Recognition of a Serratia DUF2528 protein by an antibody Fv

The target was a DUF2528 family protein from Serratia, possibly a single domain of it. Its site comprised a helical surface rich in acidic residues and neighbouring loops containing glycine and proline. All structures and binding outcomes described here came from computational prediction, and none was measured in an experiment.

Target sequence: MNTIKWYDIIWEAHEDSPVLTVEIDPAVCTLDTLFGINDAFDHADERLAENDGDLLLTVLKMLGAHCFRQAMNDDWLQAGLYDQFRHGHVDGWPPLDGSCGITIINCDAPSIHYSEMHVSEVAR

Starting Fv: VH: QVQLVQSGAEVKKPGASVKVSCKASGYTFKIYRMHWVRQAPGQGLEWMGETYPLIDLITYNEKFKGKATMTRDTSTSTAYMELSSLRSEDTAVYYCTIKINGPKGFDYWGQGTLVTVSS VL: DIVMTQTPLSLSVTPGQPASISCRSSQSLLWFGINNGLEWYLQKPGQSPKLLIYKASNRYSGVPDRFSGSGSGTDFTLKISRVEAEDVGVYYCFQSLQSPYTFGQGTKLEIK

A model of the two together, with the target as the first chain:
């Protein structure tokens, strides 16, 4: 019997499809913790309803967006940024070191490619 | 216009049961946890437990396990709390309440249901 | 269970004067180093409780700015800078950090 699970959060629309891998310990990552995370940010109810009340799925999508935003920093160093995430207080997130039941295992660093930009003139 | 409307006052004899209802309107009932709080006459507030209606998940305060049974009907947006084997100590006002604005606390309350248990 | 202890249990105040209510928890209410799971409620006579303060120091919408909350960890204070007649009732602190959630005993505020 396995109570701890790993999840991949994939940014499929990005050209490189970067992946965030996390470990979830459900004995610690309780409904109270998940509600607390979702409710810390605007539009909590709408997000949760979009995912049919699946609170874990909702929080994991939020975490993907958060982590990929942080990981796009040019001085992203896995150890240094992991330390920032793991110690908490990054934009209102709890520590992601397992103390809330969520542990970052690995996060790809997405790139912003100039070739993905599109230019069009707009009317004034 | 969030509103929680509870069933009316009840007078019961020891050993009976009572079922208090809490009908919700003005919000999406199934995605917000419903909490129950009691207040014995002249006493303070006491949290009894909560339900998450979407998945019918219930967390009881251990003190009330076996005394209280919390249920819900999502089709009528109504939460219920049944008290069994009533004793005089169960005489109290029973409130339903929710946290619509997340971590901002219990921001909407029912009007309370007085349950009186007397011989 | 986290025990919430309020002092004083009763308070009699002249209108226009300040009032202060203390709440102490048996365990830290600090949620992952970010905020405290501590709320304040007022129950006016014959009414349901009403939320005043959440996360120890944030006023709920519509609550007058004469109400303020402070503290962190285990020691919390509700202050009313100038008590008015409408502030009469029983004030409760409440911890929302860990189940079973618990209220303090209540502090009855009266006007002299």
């Amino acid at each position: 019997m396995n109570t701890i699970k790993w999840y991949d959060i994939i940014w499929e629309a990005h050209e490189d499809s970067p992946v965030l891998t996390v470990e979830i310990d459900p004995a610690v990552c309780t409904l109270d913790t998940l509600f607390g995370i979702n409710d810390a940010f605007d539009h909590a109810d709408e997000r949760l309803a979009e995912n049919d009340g699946d609170l874990l799925l909702t929080v994991l999508k939020m975490l993907g967006a958060h982590c990929f935003r942080q990981a796009m920093n040019d001085d992203w160093l896995q150890a240094g940024l992991y330390d920032q995430f793991r110690h908490g207080h990054v934009d209102g997130w709890p520590p992601l070191d397992g103390s809330c039941g969520i542990t970052i295992i690995n996060c790809d660093a997405p790139s912003i490619h100039y070739s993905e930009m599109h230019v069009s003139e707009v009317a004034r | 216009q969030v509103q929680l409307v509870q069933s009316g006052a009840e007078v019961k004899k020891p050993g009976a049961s009572v079922k208090v209802s809490c009908k919700a309107s003005g919000y999406t009932f199934k995605i917000y946890r419903m909490h129950w709080v009691r207040q014995a006459p002249g006493q303070g507030l006491e949290w009894m437990g909560e339900t998450y209606p979407l998945i019918d998940l219930i967390t009881y305060n251990e003190k009330f396990k076996g005394k209280a049974t919390m249920t819900r009907d999502t089709s009528t947006s109504t939460a219920y709390m049944e008290l069994s084997s009533l004793r005089s100590e169960d005489t109290a006002v029973y409130y339903c309440t929710i946290k619509i604005n997340g971590p901002k606390g219990f921001d909407y309350w029912g009007q309370g249901t007085l349950v009186t248990v007397s011989s | 269970d986290i025990v919430m202890t309020q002092t004083p249990l009763s308070l009699s105040v002249t209108p226009g004067q300040p009032a202060s209510i203390s709440c102490r928890s048996s365990q830290s209410l600090l949620w992952f180093g970010i905020n405290n799971g501590l709320e304040w409620y007022l129950q006016k006579p014959g009414q349901s409780p009403k939320l005043l303060i959440y996360k120890a120091s944030n006023r709920y919408s519509g609550v007058p700015d004469r109400f303020s909350g402070s503290g962190s960890g285990t020691d919390f204070t509700l202050k009313i800078s100038r008590v008015e007649a409408e502030d009469v009732g029983v004030y409760y602190c409440f911890q929302s950090l860990q189940s079973p959630y618990t209220f303090g005993q209540g502090t009855k505020l009266e006007i002299k």

Antibody residues carry the prefix H: for the heavy chain or L: for the light chain, and unprefixed residues belong to the target. Numbering is sequential along each chain.

In the starting model, H:Arg33 formed a salt bridge with Asp32 and, together with H:Tyr52, lay against Phe35. In CDR-L1, L:Trp31 covered Gly36 and Ile37, while L:Phe32 rested on Pro94, Pro95 and Cys100. Each candidate was built from and compared with the best design so far, called the template.

The first change, H:R33H in CDR-H1, was predicted to diminish binding greatly. The candidate could not be placed reliably on the target, so its contacts were unknown. Histidine is shorter than arginine and mostly uncharged, and probably could not replace the salt bridge to Asp32.

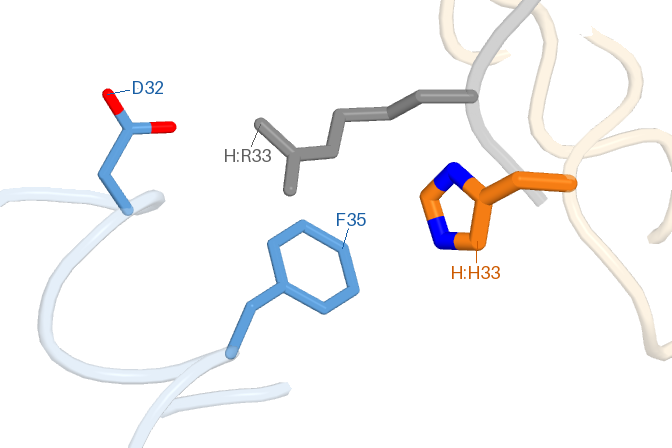
H:R33H near Asp32 and Phe35, with the old side chain in gray, the new one in orange and target residues in blue. Dashes in these pictures mark polar contacts in a single prediction; the description keeps to bonds found in a majority of the models.

With H:Y52R in CDR-H2, predicted affinity was essentially unchanged, and the template was retained. Arginine kept the contact with Phe35 and exchanged a hydrogen bond to the Gly53 backbone for a salt bridge to Asp39. The Fv shifted, and H:Arg33 left Asp32 and Phe35 for Asp39. Gains and losses may have cancelled.

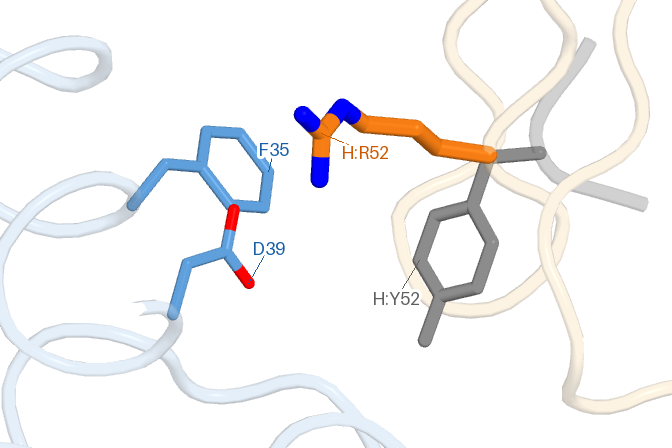
H:Y52R with Phe35 and Asp39, the old binder superimposed on the new pose.

The L:G33N candidate was predicted to bind better and became the template. Glycine had made a backbone hydrogen bond to His89, whereas asparagine only grazed Gly88 and Asp91. The benefit seemed to be indirect: the Fv moved, and L:Trp31 gained hydrogen bonds to the backbones of Gly36 and Gly92.

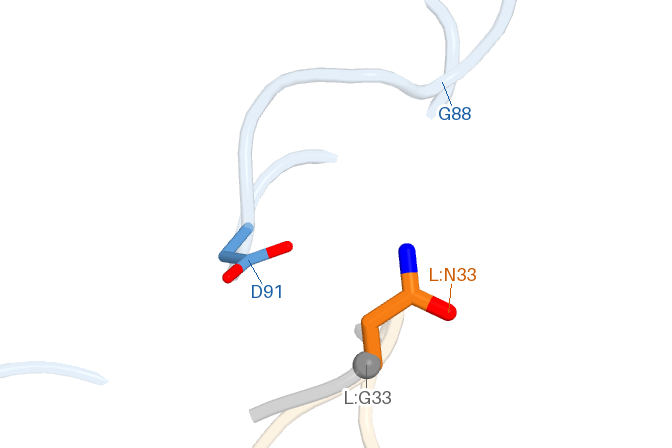
L:G33N with Gly88 and Asp91, the old binder superimposed on the new pose.

Predicted affinity was lower for H:R33P/L54M/L57Q. In the template, H:Arg33 now paired with Asp39 and Asp45 while touching Phe35, but proline made no stable contact. H:Met54 reached Gly53 as well as Asp52, and H:Gln57 kept Leu31 but lost Phe35. Removal of the salt bridges was a plausible cause, although the three changes could not be separated.

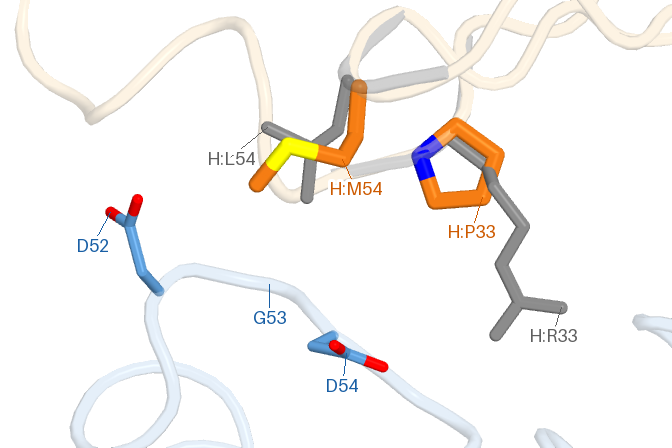
H:L54M and H:R33P with Asp52, Gly53 and Asp54, the old binder superimposed on the new pose.

A candidate combining H:Y52D/G105S with L:A56V was predicted to bind far worse. H:Tyr52 had lain against Leu48 and Gly53, whereas aspartate merely brushed Phe35. The other two positions made no lasting contact before or after. The Fv shifted, and L:Trp31 lost both hydrogen bonds. An added carboxylate would be expected to suit this acidic surface poorly, but it was not tested alone.

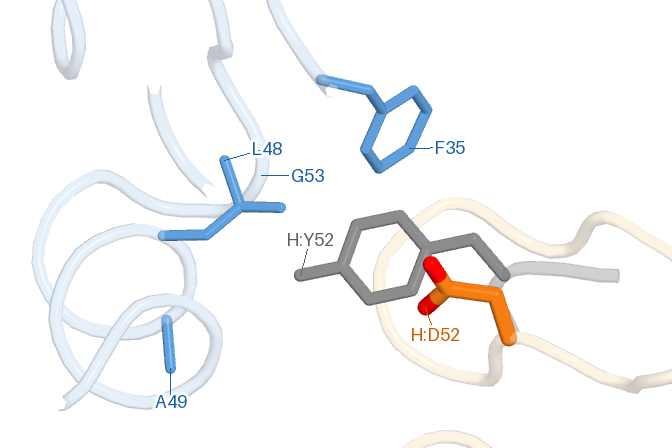
H:Y52D with Phe35, Leu48, Ala49 and Gly53.

The change H:R33W gave a much lower predicted affinity. No dependable model of the complex emerged. Tryptophan could in principle cover Phe35, but it has no charge to offer Asp39 and Asp45. Together with the histidine and proline candidates, this suggested that the position needed a long, positively charged side chain.

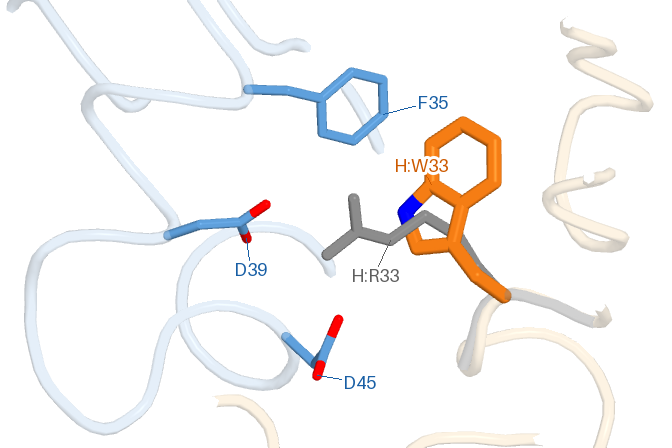
H:R33W with Phe35, Asp39 and Asp45, the candidate superimposed on the template's pose.

In CDR-L1, L:F32N was predicted to diminish binding sharply. Phenylalanine had spread across Gly92, Trp93, Pro94 and Pro95, with its backbone hydrogen bonded to that of Gly92. The candidate's placement was too uncertain to interpret, but a small polar amide was presumably a poor substitute for a ring on this largely nonpolar patch.

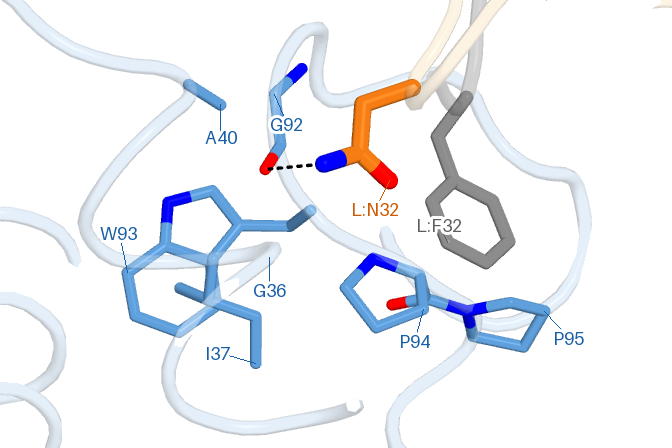
L:F32N with Gly36, Ile37, Ala40 and the segment from Gly92 to Pro95.

At the same position, L:F32Y was predicted to boost binding and was carried forward. Tyrosine preserved the packing from Gly92 to Pro95 and the backbone hydrogen bond, consistent with a need for an aromatic ring. Elsewhere, L:Asn33 gained a hydrogen bond to Asp91, L:Asn36 gained one to the Asp39 backbone, and L:Lys55 formed a salt bridge with Asp42. These may have supplied the advantage, since the new hydroxyl had no evident partner.

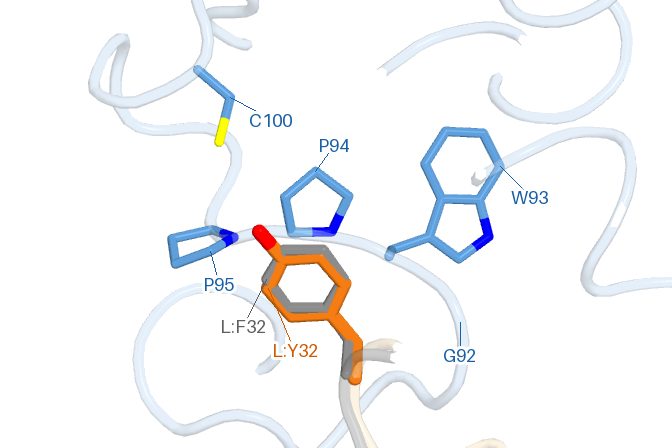
L:F32Y with Gly92, Trp93, Pro94, Pro95 and Cys100.

The L:N33K candidate was predicted to bind worse. Asparagine had hydrogen bonded to both the Gly88 backbone and Asp91, and lysine kept only the first of these, forming no salt bridge despite its charge. The links from L:Asn36 to Asp39 and from L:Lys55 to Asp42 also disappeared. Fit apparently mattered more here than opposite charge.

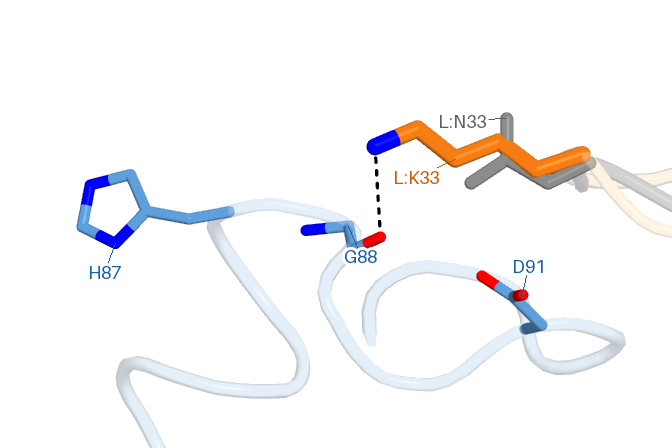
L:N33K with His87, Gly88 and Asp91.

With L:N33A, predicted affinity was far lower. Alanine made no persistent contact, and the same L:Asn36 and L:Lys55 interactions were lost. A methyl group cannot form either of the amide's hydrogen bonds, which may explain why it cost more than lysine.

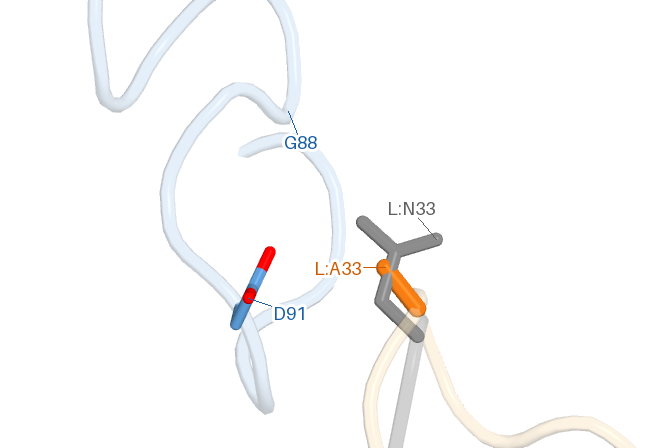
L:N33A with Gly88 and Asp91.

The change L:N33L was predicted to diminish binding greatly. Leucine, close to asparagine in size, lay against His89 and Asp91 but formed neither hydrogen bond. L:Asn35 gained a bond to the Ala40 backbone, while those from L:Trp31 to Gly36 and from L:Asn36 to Asp39 broke. Filling the space seemed insufficient without polar groups.

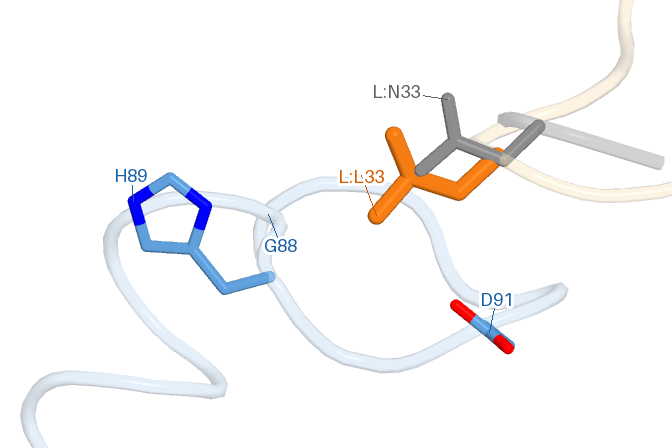
L:N33L with Gly88, His89 and Asp91.

In CDR-H3, H:I100F left predicted affinity about level and was not adopted. Isoleucine had made no stable contact, and phenylalanine only skimmed Asp45. A shift of the Fv added CDR-H2 packing on Leu31, Phe35 and Gly53 but removed polar contacts, including the salt bridge from H:Arg33 to Asp45, in what appeared to be an even exchange.

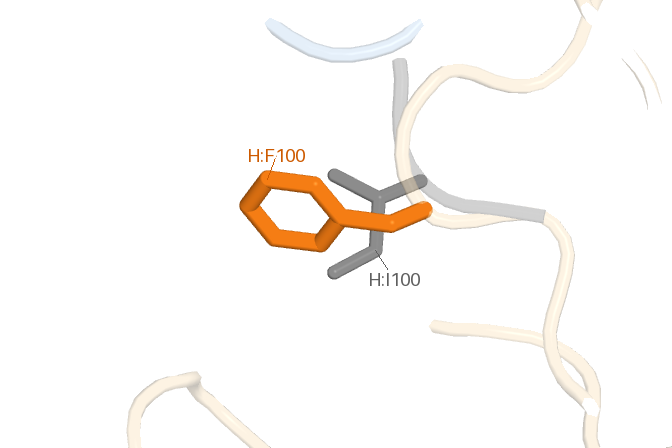
H:I100F, the old binder superimposed on the new pose, with no target residue near enough to be drawn.

Predicted affinity was lower with L:N33Y. Tyrosine gave up Gly88 and Asp91 and instead leaned on His89 and hydrogen bonded to it. Among the replacements for this asparagine, those that made one hydrogen bond, lysine and tyrosine, lost less than those that made none, suggesting that polar contacts governed the position.

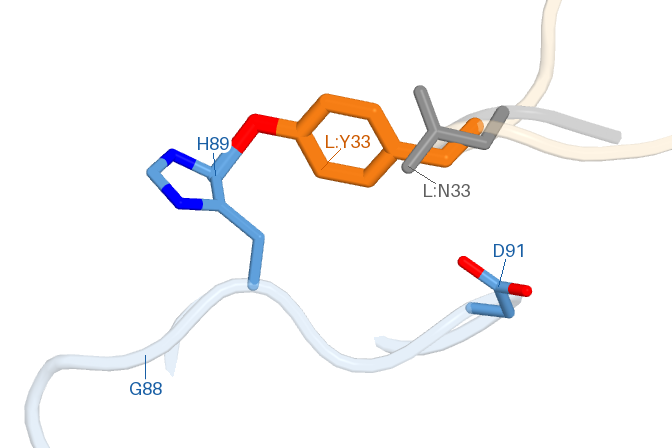
L:N33Y with Gly88, His89 and Asp91.

The H:Y52I/I100F/N101K candidate was predicted to bind better and became the template. H:Ile52 sat against Phe35, a reasonable nonpolar pairing, where tyrosine had contacted Leu48 and Gly53. H:Phe100 made no stable contact, and H:Lys101, like the asparagine before it, only grazed Glu46. Contacts from H:Leu54 to Asp52 and from L:Asn36 to Asp39 were lost. The new packing or the added positive charge may have helped, but neither was isolated, and H:I100F alone had been neutral.

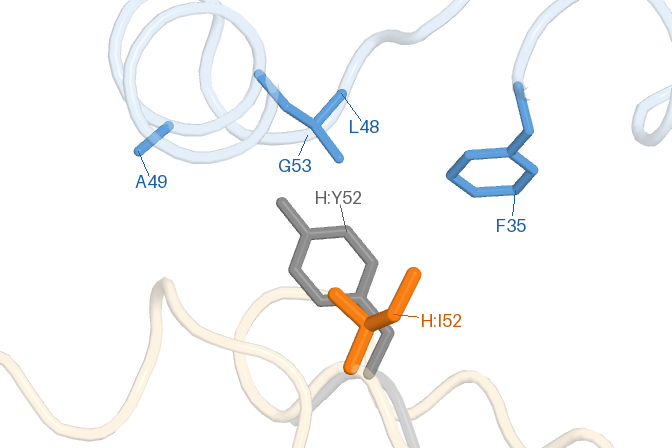
H:Y52I with Phe35, Leu48, Ala49 and Gly53.

Combining H:I31V/P103S with L:N33K was predicted to diminish binding severely. H:Val31 touched Asp45 and Glu46 in addition to Ala49, but H:Ser103 made only glancing contacts where proline had rested on Asp42. L:Lys33 formed neither of the asparagine's hydrogen bonds, and L:Asn36 lost a bond to the Ala40 backbone. The lysine had been unfavourable alone and probably contributed, while the share of the heavy-chain changes remained unresolved.

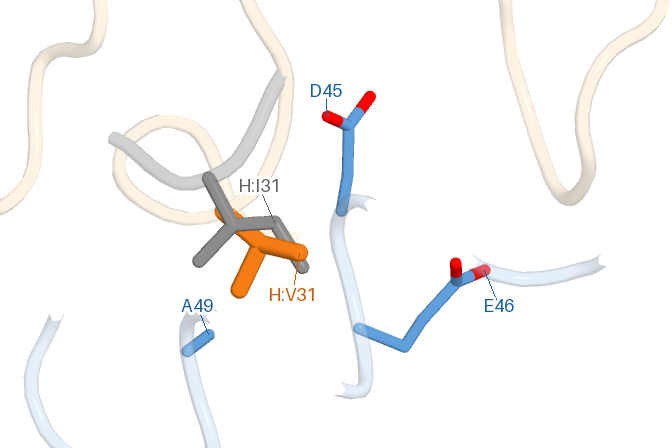
H:I31V with Asp45, Glu46 and Ala49.

The best design overall carried H:Y52I/I100F/N101K and L:F32Y/G33N. It was predicted to bind far better than the starting Fv, and its interface was modelled with confidence.

Final Fv: VH: QVQLVQSGAEVKKPGASVKVSCKASGYTFKIYRMHWVRQAPGQGLEWMGETIPLIDLITYNEKFKGKATMTRDTSTSTAYMELSSLRSEDTAVYYCTIKFKGPKGFDYWGQGTLVTVSS VL: DIVMTQTPLSLSVTPGQPASISCRSSQSLLWYNINNGLEWYLQKPGQSPKLLIYKASNRYSGVPDRFSGSGSGTDFTLKISRVEAEDVGVYYCFQSLQSPYTFGQGTKLEIK

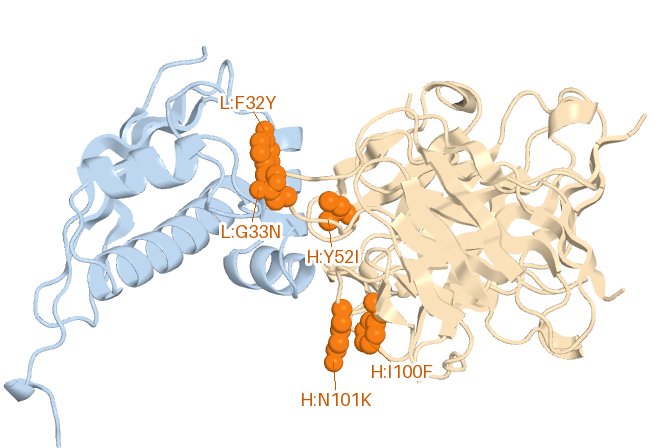
The final complex, with the target in pale blue, the binder in pale orange and side chains that differ from the start as orange spheres.

The predictions favoured a binder that held the target's loop with CDR-L1. This called for an aromatic ring at L:32 over Gly92, Trp93 and Pro94, with tyrosine preferred to phenylalanine, and an asparagine at L:33 hydrogen bonded to Gly88 and Asp91. Beside them, L:Trp31 linked the backbones of Gly36 and Gly92. On the acidic helices, the models favoured H:Arg33 paired with Asp39 and Asp45, accompanied by nonpolar H:Ile52 and H:Leu57 against Phe35. H:Tyr32 at Glu46 and L:Lys55 at Asp42 added polar contacts, although neither they nor L:Trp31 were varied.

The predictions argued against replacing H:Arg33, removing the ring at L:32, or putting a nonpolar or longer side chain at L:33, and less certainly against an acidic residue at H:52. Even on this acidic site, added positive charge did not reliably raise predicted affinity, and it was disfavoured where it displaced a well-placed hydrogen bond.